Client: The target has a tyrosine flanked by two phenylalanines, on a strand that pairs with my minibinder. It is a PfkB family carbohydrate kinase from Holdemanella biformis, possibly a single domain.

Target: MKVVTFGEIMLRLKTPENLRIMQSDGFEASYGGAEVNVAVSLAMYEDKCAFVSKVPNNPVGMSALSEVRHYGVNAEYMLRGGDRLGIYFFEKGSDIRSTNVVYDHAYSAFSQSDVEDYKWEDILEPGDIFYFSGVTPAASDSVCQSLKRALKVL

Starting binder: SALDAVERYIDRFAERRKNRDPYDADDDEDDFFEVEVEGEDGKLRVLVFPLESFDDENEDEDVRSIAQRIREVRSERDDNGRPKIIPHRR

Predicted structure:
Amino acid sequence: MKVVTFGEIMLRLKTPENLRIMQSDGFEASYGGAEVNVAVSLAMYEDKCAFVSKVPNNPVGMSALSEVRHYGVNAEYMLRGGDRLGIYFFEKGSDIRSTNVVYDHAYSAFSQSDVEDYKWEDILEPGDIFYFSGVTPAASDSVCQSLKRALKVL
Amino acid sequence: SALDAVERYIDRFAERRKNRDPYDADDDEDDFFEVEVEGEDGKLRVLVFPLESFDDENEDEDVRSIAQRIREVRSERDDNGRPKIIPHRR
Repeated sequence: MKVVTFGEIMLRLKTPENLRIMQSDGFEASYGGAEVNVAVSLAMYEDKCAFVSKVPNNPVGMSALSEVRHYGVNAEYMLRGGDRLGIYFFEKGSDIRSTNVVYDHAYSAFSQSDVEDYKWEDILEPGDIFYFSGVTPAASDSVCQSLKRALKVL
Repeated sequence: SALDAVERYIDRFAERRKNRDPYDADDDEDDFFEVEVEGEDGKLRVLVFPLESFDDENEDEDVRSIAQRIREVRSERDDNGRPKIIPHRR
């Protein structure tokens, strides 16, 4: 019995300290997403979990995939295809300025995944827990339809 | 049905994307669904938790709260030792 999460993993580019994007000459890079962050948290407590997603077959996508594996999440259902990894920029807020997030993930590999890409009958088993947040069905019409297919696989 | 409830939740978020609502969730709709979807070949437990932003100052707390709930669901059993369904709204 495992936990299966389904969502987009993105490259996170954080400005140092509390700098604005326009003030910074560099970024702190990491990878994140609503569902992958939950999977990583579960794996850190040695829970059996898998992350289902799609990343481009390029160094940025492979780095995202390696990060997931590093935390002990089963990444065998992370597909390789499409053109780009989504990005989000993060400006940490302060007492007088709120945190700001700028999303740049239009046409990401995940959002352009085909309804048939995810073989849910191979991924989901009776008794599994399937987790997603509202951002996943918001990614695209095809992801939304694939998600609905997952609900009916068993 | 439980499946219908989850699909309506899914449709709400798909519709918000089309309208480009900058607020992805209603503040009084911190919806959390924990349902058992029965099929011919067995049961799937589905959890839907709103995590509208994962990069504000509360991100780590939101992630930990969701992960903790999932661990609780995994350890819960009914009187017959089967996984338990607990419909929730936060």

Consultant: That is the target's Tyr131, and the binder sets a helix on either side of the paired strands. All structures and changes in binding here are predicted, not measured. Mutated residues are always the binder's, and the partners they touch are the target's.

Client: What about threonine in place of Ile66, which rests on Val38 and Tyr131, and serine in place of Pro83, which has no steady partner?

Consultant: The pair is predicted to be neutral, so the start remains the running best. Thr66 keeps both contacts, suggesting that a smaller, branched side chain suffices.

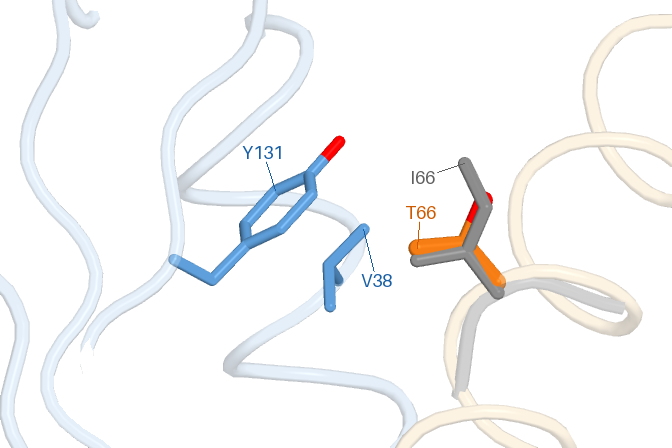
Threonine in place of Ile66 by Val38 and Tyr131, with the old side chain gray, the new orange and target residues blue. Only one of the repeated predictions is pictured each time, with dashes for its possible hydrogen bonds; only those that persist from model to model count as bonds in the text.

Client: And threonine in place of Ile66 again, with arginine in place of Lys84, a loop residue off the interface?

Consultant: This mutant outperforms the start in silico and becomes the running best. Thr66 keeps its partners and Arg84 finds none. The binder's Glu57 gains a salt bridge to the target's Arg12, but neither mutation clearly explains the improvement.

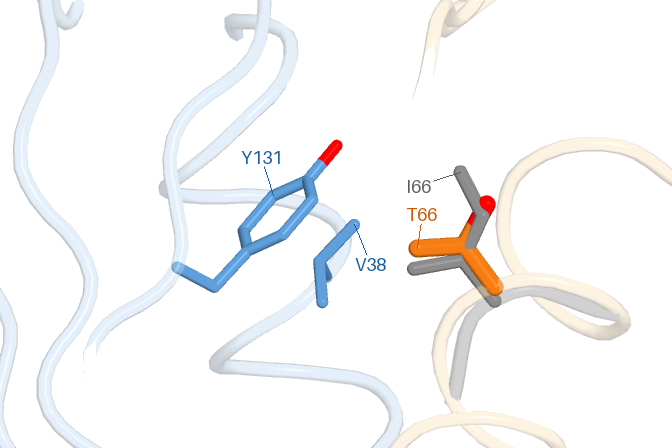
Threonine in place of Ile66, with Val38 and Tyr131.

Client: Glutamate in place of Asp21, glutamine in place of Phe49 and threonine in place of Val63? Asp21 lacks partners, Phe49 leans on Tyr131, and Val63 meets Asn37 and Val38.

Consultant: Together they are predicted to be beneficial and carry forward. Gln49 hydrogen-bonds to Tyr131 and pairs its backbone with Gly134 as well as Phe132, while the other two positions' contacts are unchanged. An amide may suit the tyrosine's hydroxyl, though its contribution is not isolated.

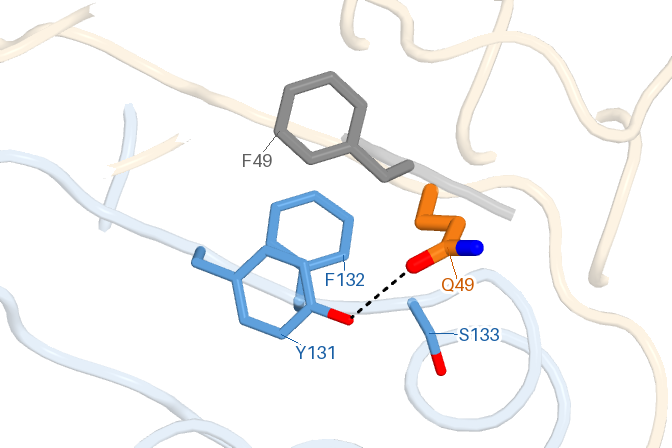
Glutamine in place of Phe49, with Tyr131, Phe132 and Ser133.

Client: Phenylalanine in place of Leu3, which touches Leu151 and Lys152, and aspartate in place of Leu51, whose backbone bonds to Gly134 and Val135?

Consultant: The mutant underperforms in silico and is dropped. Phe3 keeps both partners, but Asp51 loses those bonds and only grazes Ser133. A charge may fit poorly beside this nonpolar stretch.

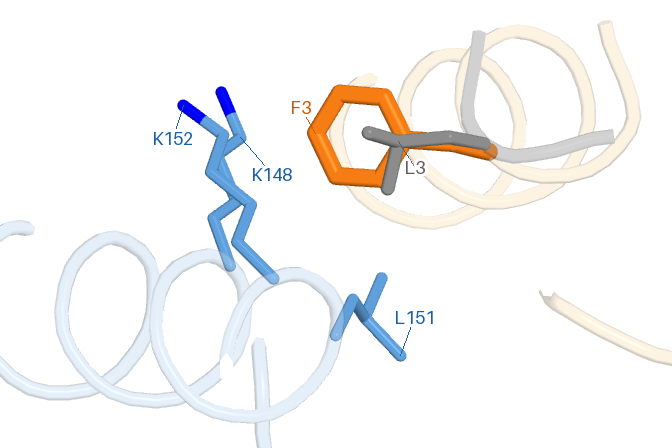
Phenylalanine in place of Leu3, with Lys148, Leu151 and Lys152.

Client: Isoleucine in place of Val48, which sits on Phe132, and tyrosine in place of Gln49, which bonds to Tyr131, Phe132 and Gly134?

Consultant: That is predicted to be harmful, so the running best stands. Both new residues merely brush the target's strand, and position 49 loses its hydrogen bonds. The added bulk may pry the strands apart.

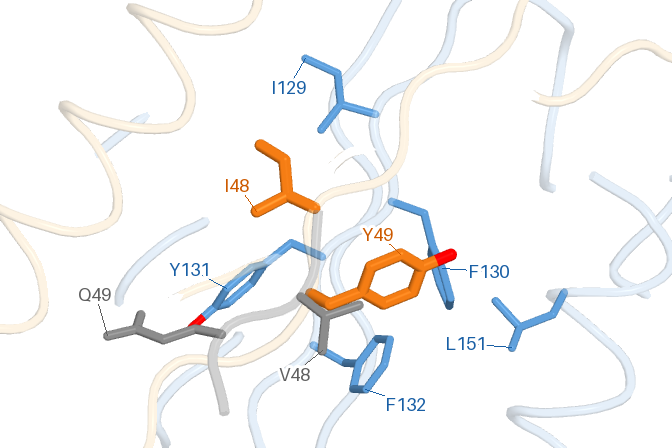
Tyrosine in place of Gln49 and isoleucine in place of Val48 along Ile129 to Phe132, with the old binder overlaid on the new pose.

Client: Leucine in place of Val73, which contacts Ile129, and serine in place of His88, which has no lasting contact?

Consultant: These are predicted to be helpful, and both stay. Leu73 still meets Ile129 and Ser88 has no partner. The longer hydrophobic side chain may fit more snugly, though no new contact shows it.

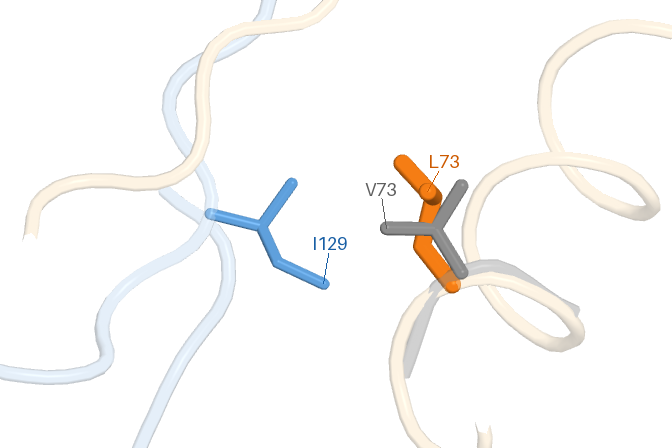
Leucine in place of Val73, with Ile129.

Client: Isoleucine in place of Leu3, tyrosine in place of Arg17 and glutamate in place of Gln49? Leu3 touches Leu151 and Lys152, Arg17 bonds to Ala138's backbone and Asp141, and Gln49 bonds to Tyr131.

Consultant: The set is predicted to be deleterious and is discarded. Ile3 loses Leu151, Tyr17 merely rests on Ala138, and Glu49 keeps glutamine's contacts. The lost salt bridge to Asp141 is one plausible cause.

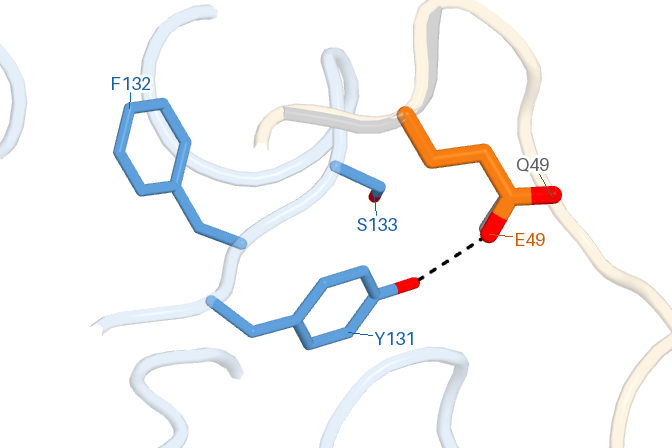
Glutamate in place of Gln49, with Tyr131, Phe132 and Ser133.

Client: Glutamate in place of Lys43, whose backbone pairs with Gly127, and valine in place of Ile70, nestled among Val3, Leu42, Ile129 and Tyr131?

Consultant: In silico this underperforms the running best, which stays. Glu43 keeps the backbone bond, but Val70 no longer reaches Ile129 or Tyr131, probably leaving that hydrophobic patch underfilled.

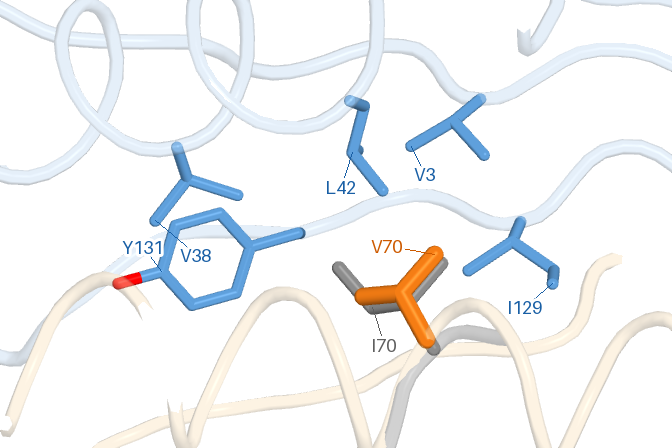
Valine in place of Ile70, with Val3, Leu42, Ile129 and Tyr131.

Client: Tyrosine in place of Arg17, Asp141's partner, with valine in place of Phe54, which lies against Gly33, Ala34 and Tyr88?

Consultant: The combination is predicted to be harmful and is not kept. Val54 trades Ala34 for packing against Met10 and Tyr103, while Tyr17 again gives up the polar bonds. Losing the charge or the ring could be responsible.

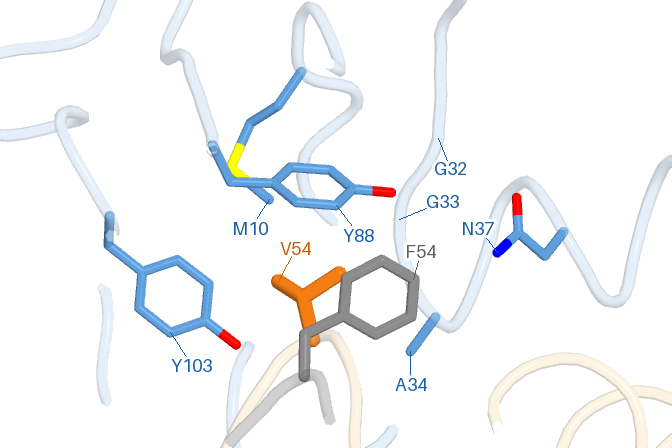
Valine in place of Phe54, with Met10, Gly33, Ala34, Tyr88 and Tyr103.

Client: Leucine in place of Arg74, which touches Ile129 and forms a salt bridge with Asp47, and valine in place of Ile85, off the interface?

Consultant: This outperforms in silico and takes over as the running best. Leu74 packs against Met1, Val3, Asp47 and Ile129, while Val85 has no partner. Covering this largely hydrophobic corner may be worth more than the salt bridge.

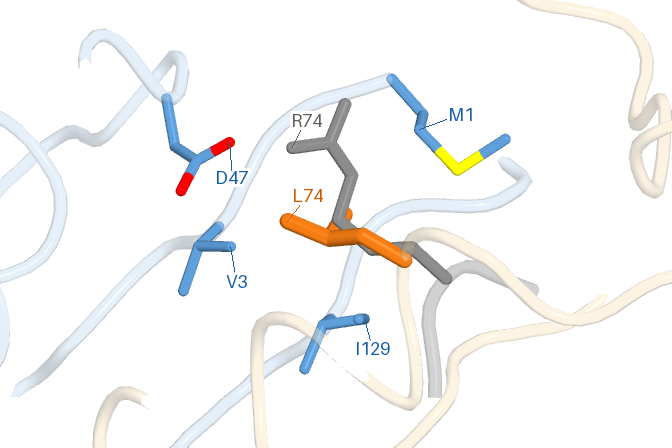
Leucine in place of Arg74, with Met1, Val3, Asp47 and Ile129.

Client: Threonine in place of Glu57, serine in place of Pro83 and leucine in place of Ile86? Only Glu57 has a steady partner, hydrogen-bonding to Thr99.

Consultant: All three carry forward, as the mutant is predicted to be beneficial. Thr57 touches Thr99 without the hydrogen bonds, and the other two remain unengaged. The binder's Asp56 now reaches the target's Val101 and Tyr103, so the loop may settle better.

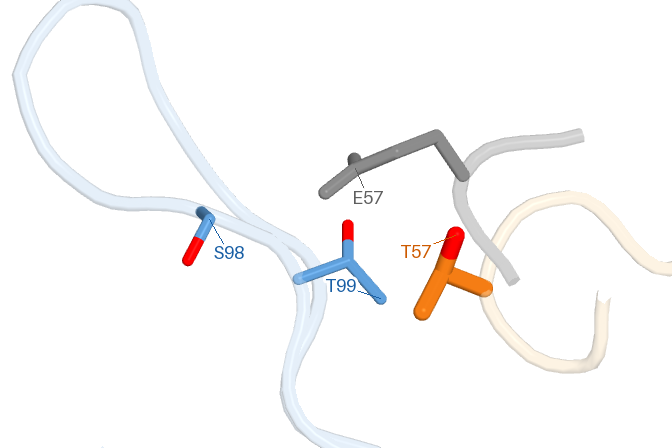
Threonine in place of Glu57, with Ser98 and Thr99.

Client: Glutamate in place of Phe32, leucine in place of Ile70 and glutamate in place of Arg77? Phe32 has no partner, Ile70 meets Val3, Leu42 and Tyr131, and Arg77 touches Met1.

Consultant: They are predicted to be deleterious and are set aside. Leu70 keeps its partners, Glu77 loses Met1, and Glu32 finds none. The lost contact or leucine's different shape may matter.

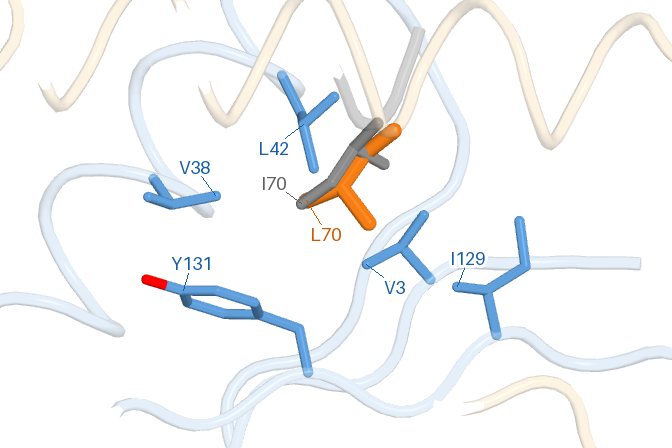
Leucine in place of Ile70, with Val3, Leu42 and Tyr131.

Client: Leucine in place of Ile70 on that same patch, now with isoleucine in place of Pro87, which has no partner?

Consultant: It underperforms by a wide margin in silico, leaving the running best unchanged. Neither position changes partners, so their contacts do not explain the drop. Isoleucine's shape may matter at 70, and replacing proline could disturb the binder's loop.

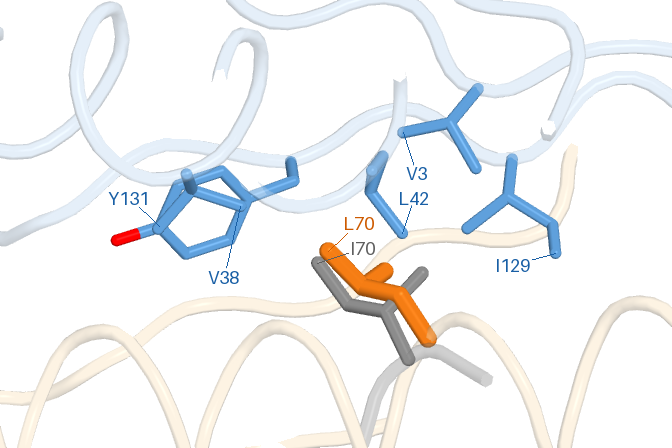
Leucine in place of Ile70, amid Val3, Val38, Leu42, Ile129 and Tyr131.

Client: Lysine in place of Glu7, phenylalanine in place of Val48 and glutamate in place of Pro50? Glu7 forms a salt bridge with Lys152, Val48 sits on Phe132, and Pro50 skims Gly134.

Consultant: This is predicted to be strongly harmful and is dropped. Lys7 puts a positive charge beside Lys152, Phe48 spreads onto Ser133 and Gly134, and Glu50 has no steady contact. Repulsion and crowding are both plausible.

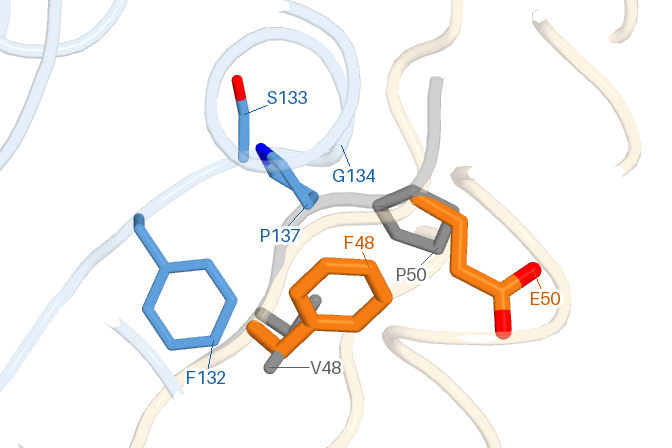
Phenylalanine in place of Val48 and glutamate in place of Pro50, with Phe132, Ser133, Gly134 and Pro137.

Client: Valine in place of Leu51, now packed against Gly134 and Val135, and glycine in place of Ala67, which touches Leu42?

Consultant: The pair is predicted to be markedly deleterious, so neither stays. Val51 holds its partners through backbone bonds instead, and Gly67 scarcely reaches Ser41 and Leu42. Both shed hydrophobic surface, and glycine may also loosen the helix.

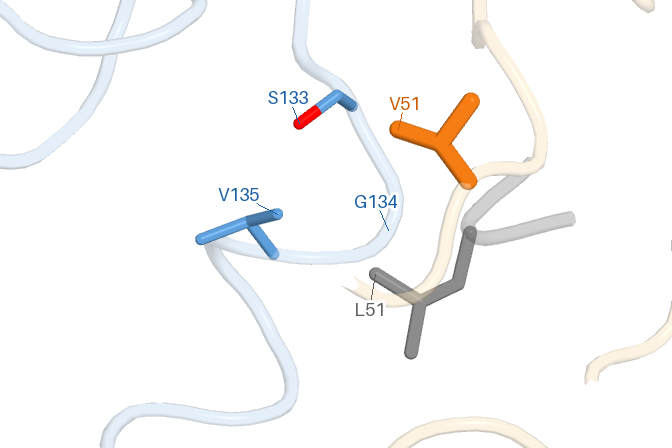
Valine in place of Leu51, with Ser133, Gly134 and Val135.

Client: Glutamine in place of Glu7 and glutamine in place of Glu59? They form salt bridges with Lys152 and Arg12 respectively, and Glu59 also contacts Tyr88 and Phe90.

Consultant: That is predicted to be harmless but no better, so the running best holds. Both bridges vanish, with Gln7 barely in contact and Gln59 still bonded to Tyr88. Those charge pairs appear dispensable.

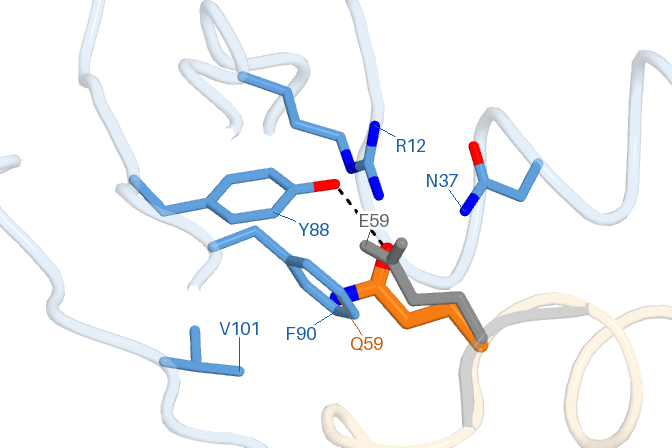
Glutamine in place of Glu59, with Arg12, Tyr88 and Phe90.

Client: Tyrosine in place of Arg17, which grips Asp141 and the backbone of Pro137, Ala138 and Ser140, with alanine in place of Asn80, off the interface?

Consultant: The mutant underperforms in silico and is discarded. Tyr17 touches only Ala138, and Ala80 has no partner. Every mutant carrying this tyrosine fares worse, suggesting that the loop favors arginine's charge and hydrogen-bond donors.

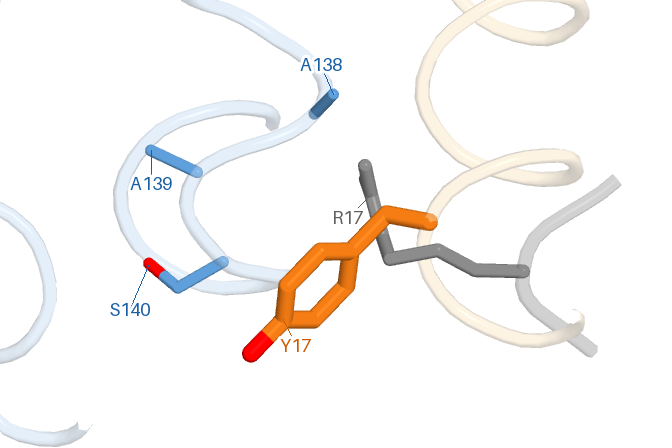
Tyrosine in place of Arg17 by Ala138, Ala139 and Ser140, with the old binder overlaid on the new pose.

Client: Which design comes out best overall?

Consultant: The running best that gained Thr57, Ser83 and Leu86. It far outperforms the start in silico, with a confidently predicted interface.

Final binder: SALDAVERYIDRFAERRKNREPYDADDDEDDFFEVEVEGEDGKLRVLVQPLESFDDTNEDEDTRSTAQRIRELLSERDDNGRSRVLPSRR

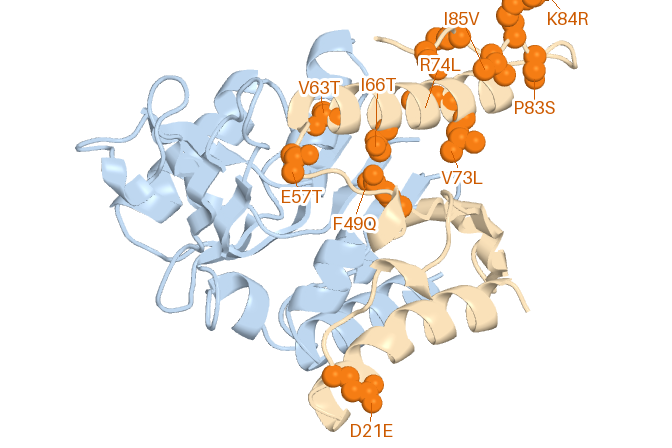
The final complex, with the target pale blue, the binder pale orange and side chains that differ from the start as orange spheres.

Client: So what does this target want?

Consultant: The predictions favor a binder strand paired along the target's Gly127 to Gly134, with compact Val48 on Phe132 and polar Gln49 beside Tyr131, followed by hydrophobic Leu51. On one flank, they favor the binder's Ala67, Ile70, Leu73 and Leu74 covering the target's Val3, Leu42 and Ile129, with threonine accepted at 63 and 66. On the other, the binder's Leu3, Val6 and Ile10 cover the target's surface around Phe132 and Leu151, and Arg17 pairs with Asp141.

Mutations came in groups, so individual effects are inferred. Still, the predictions disfavor tyrosine at binder position 17, extra bulk at 48, valine or leucine at 70, aspartate or valine at 51, glycine at 67, and a positive charge facing the target's Lys152.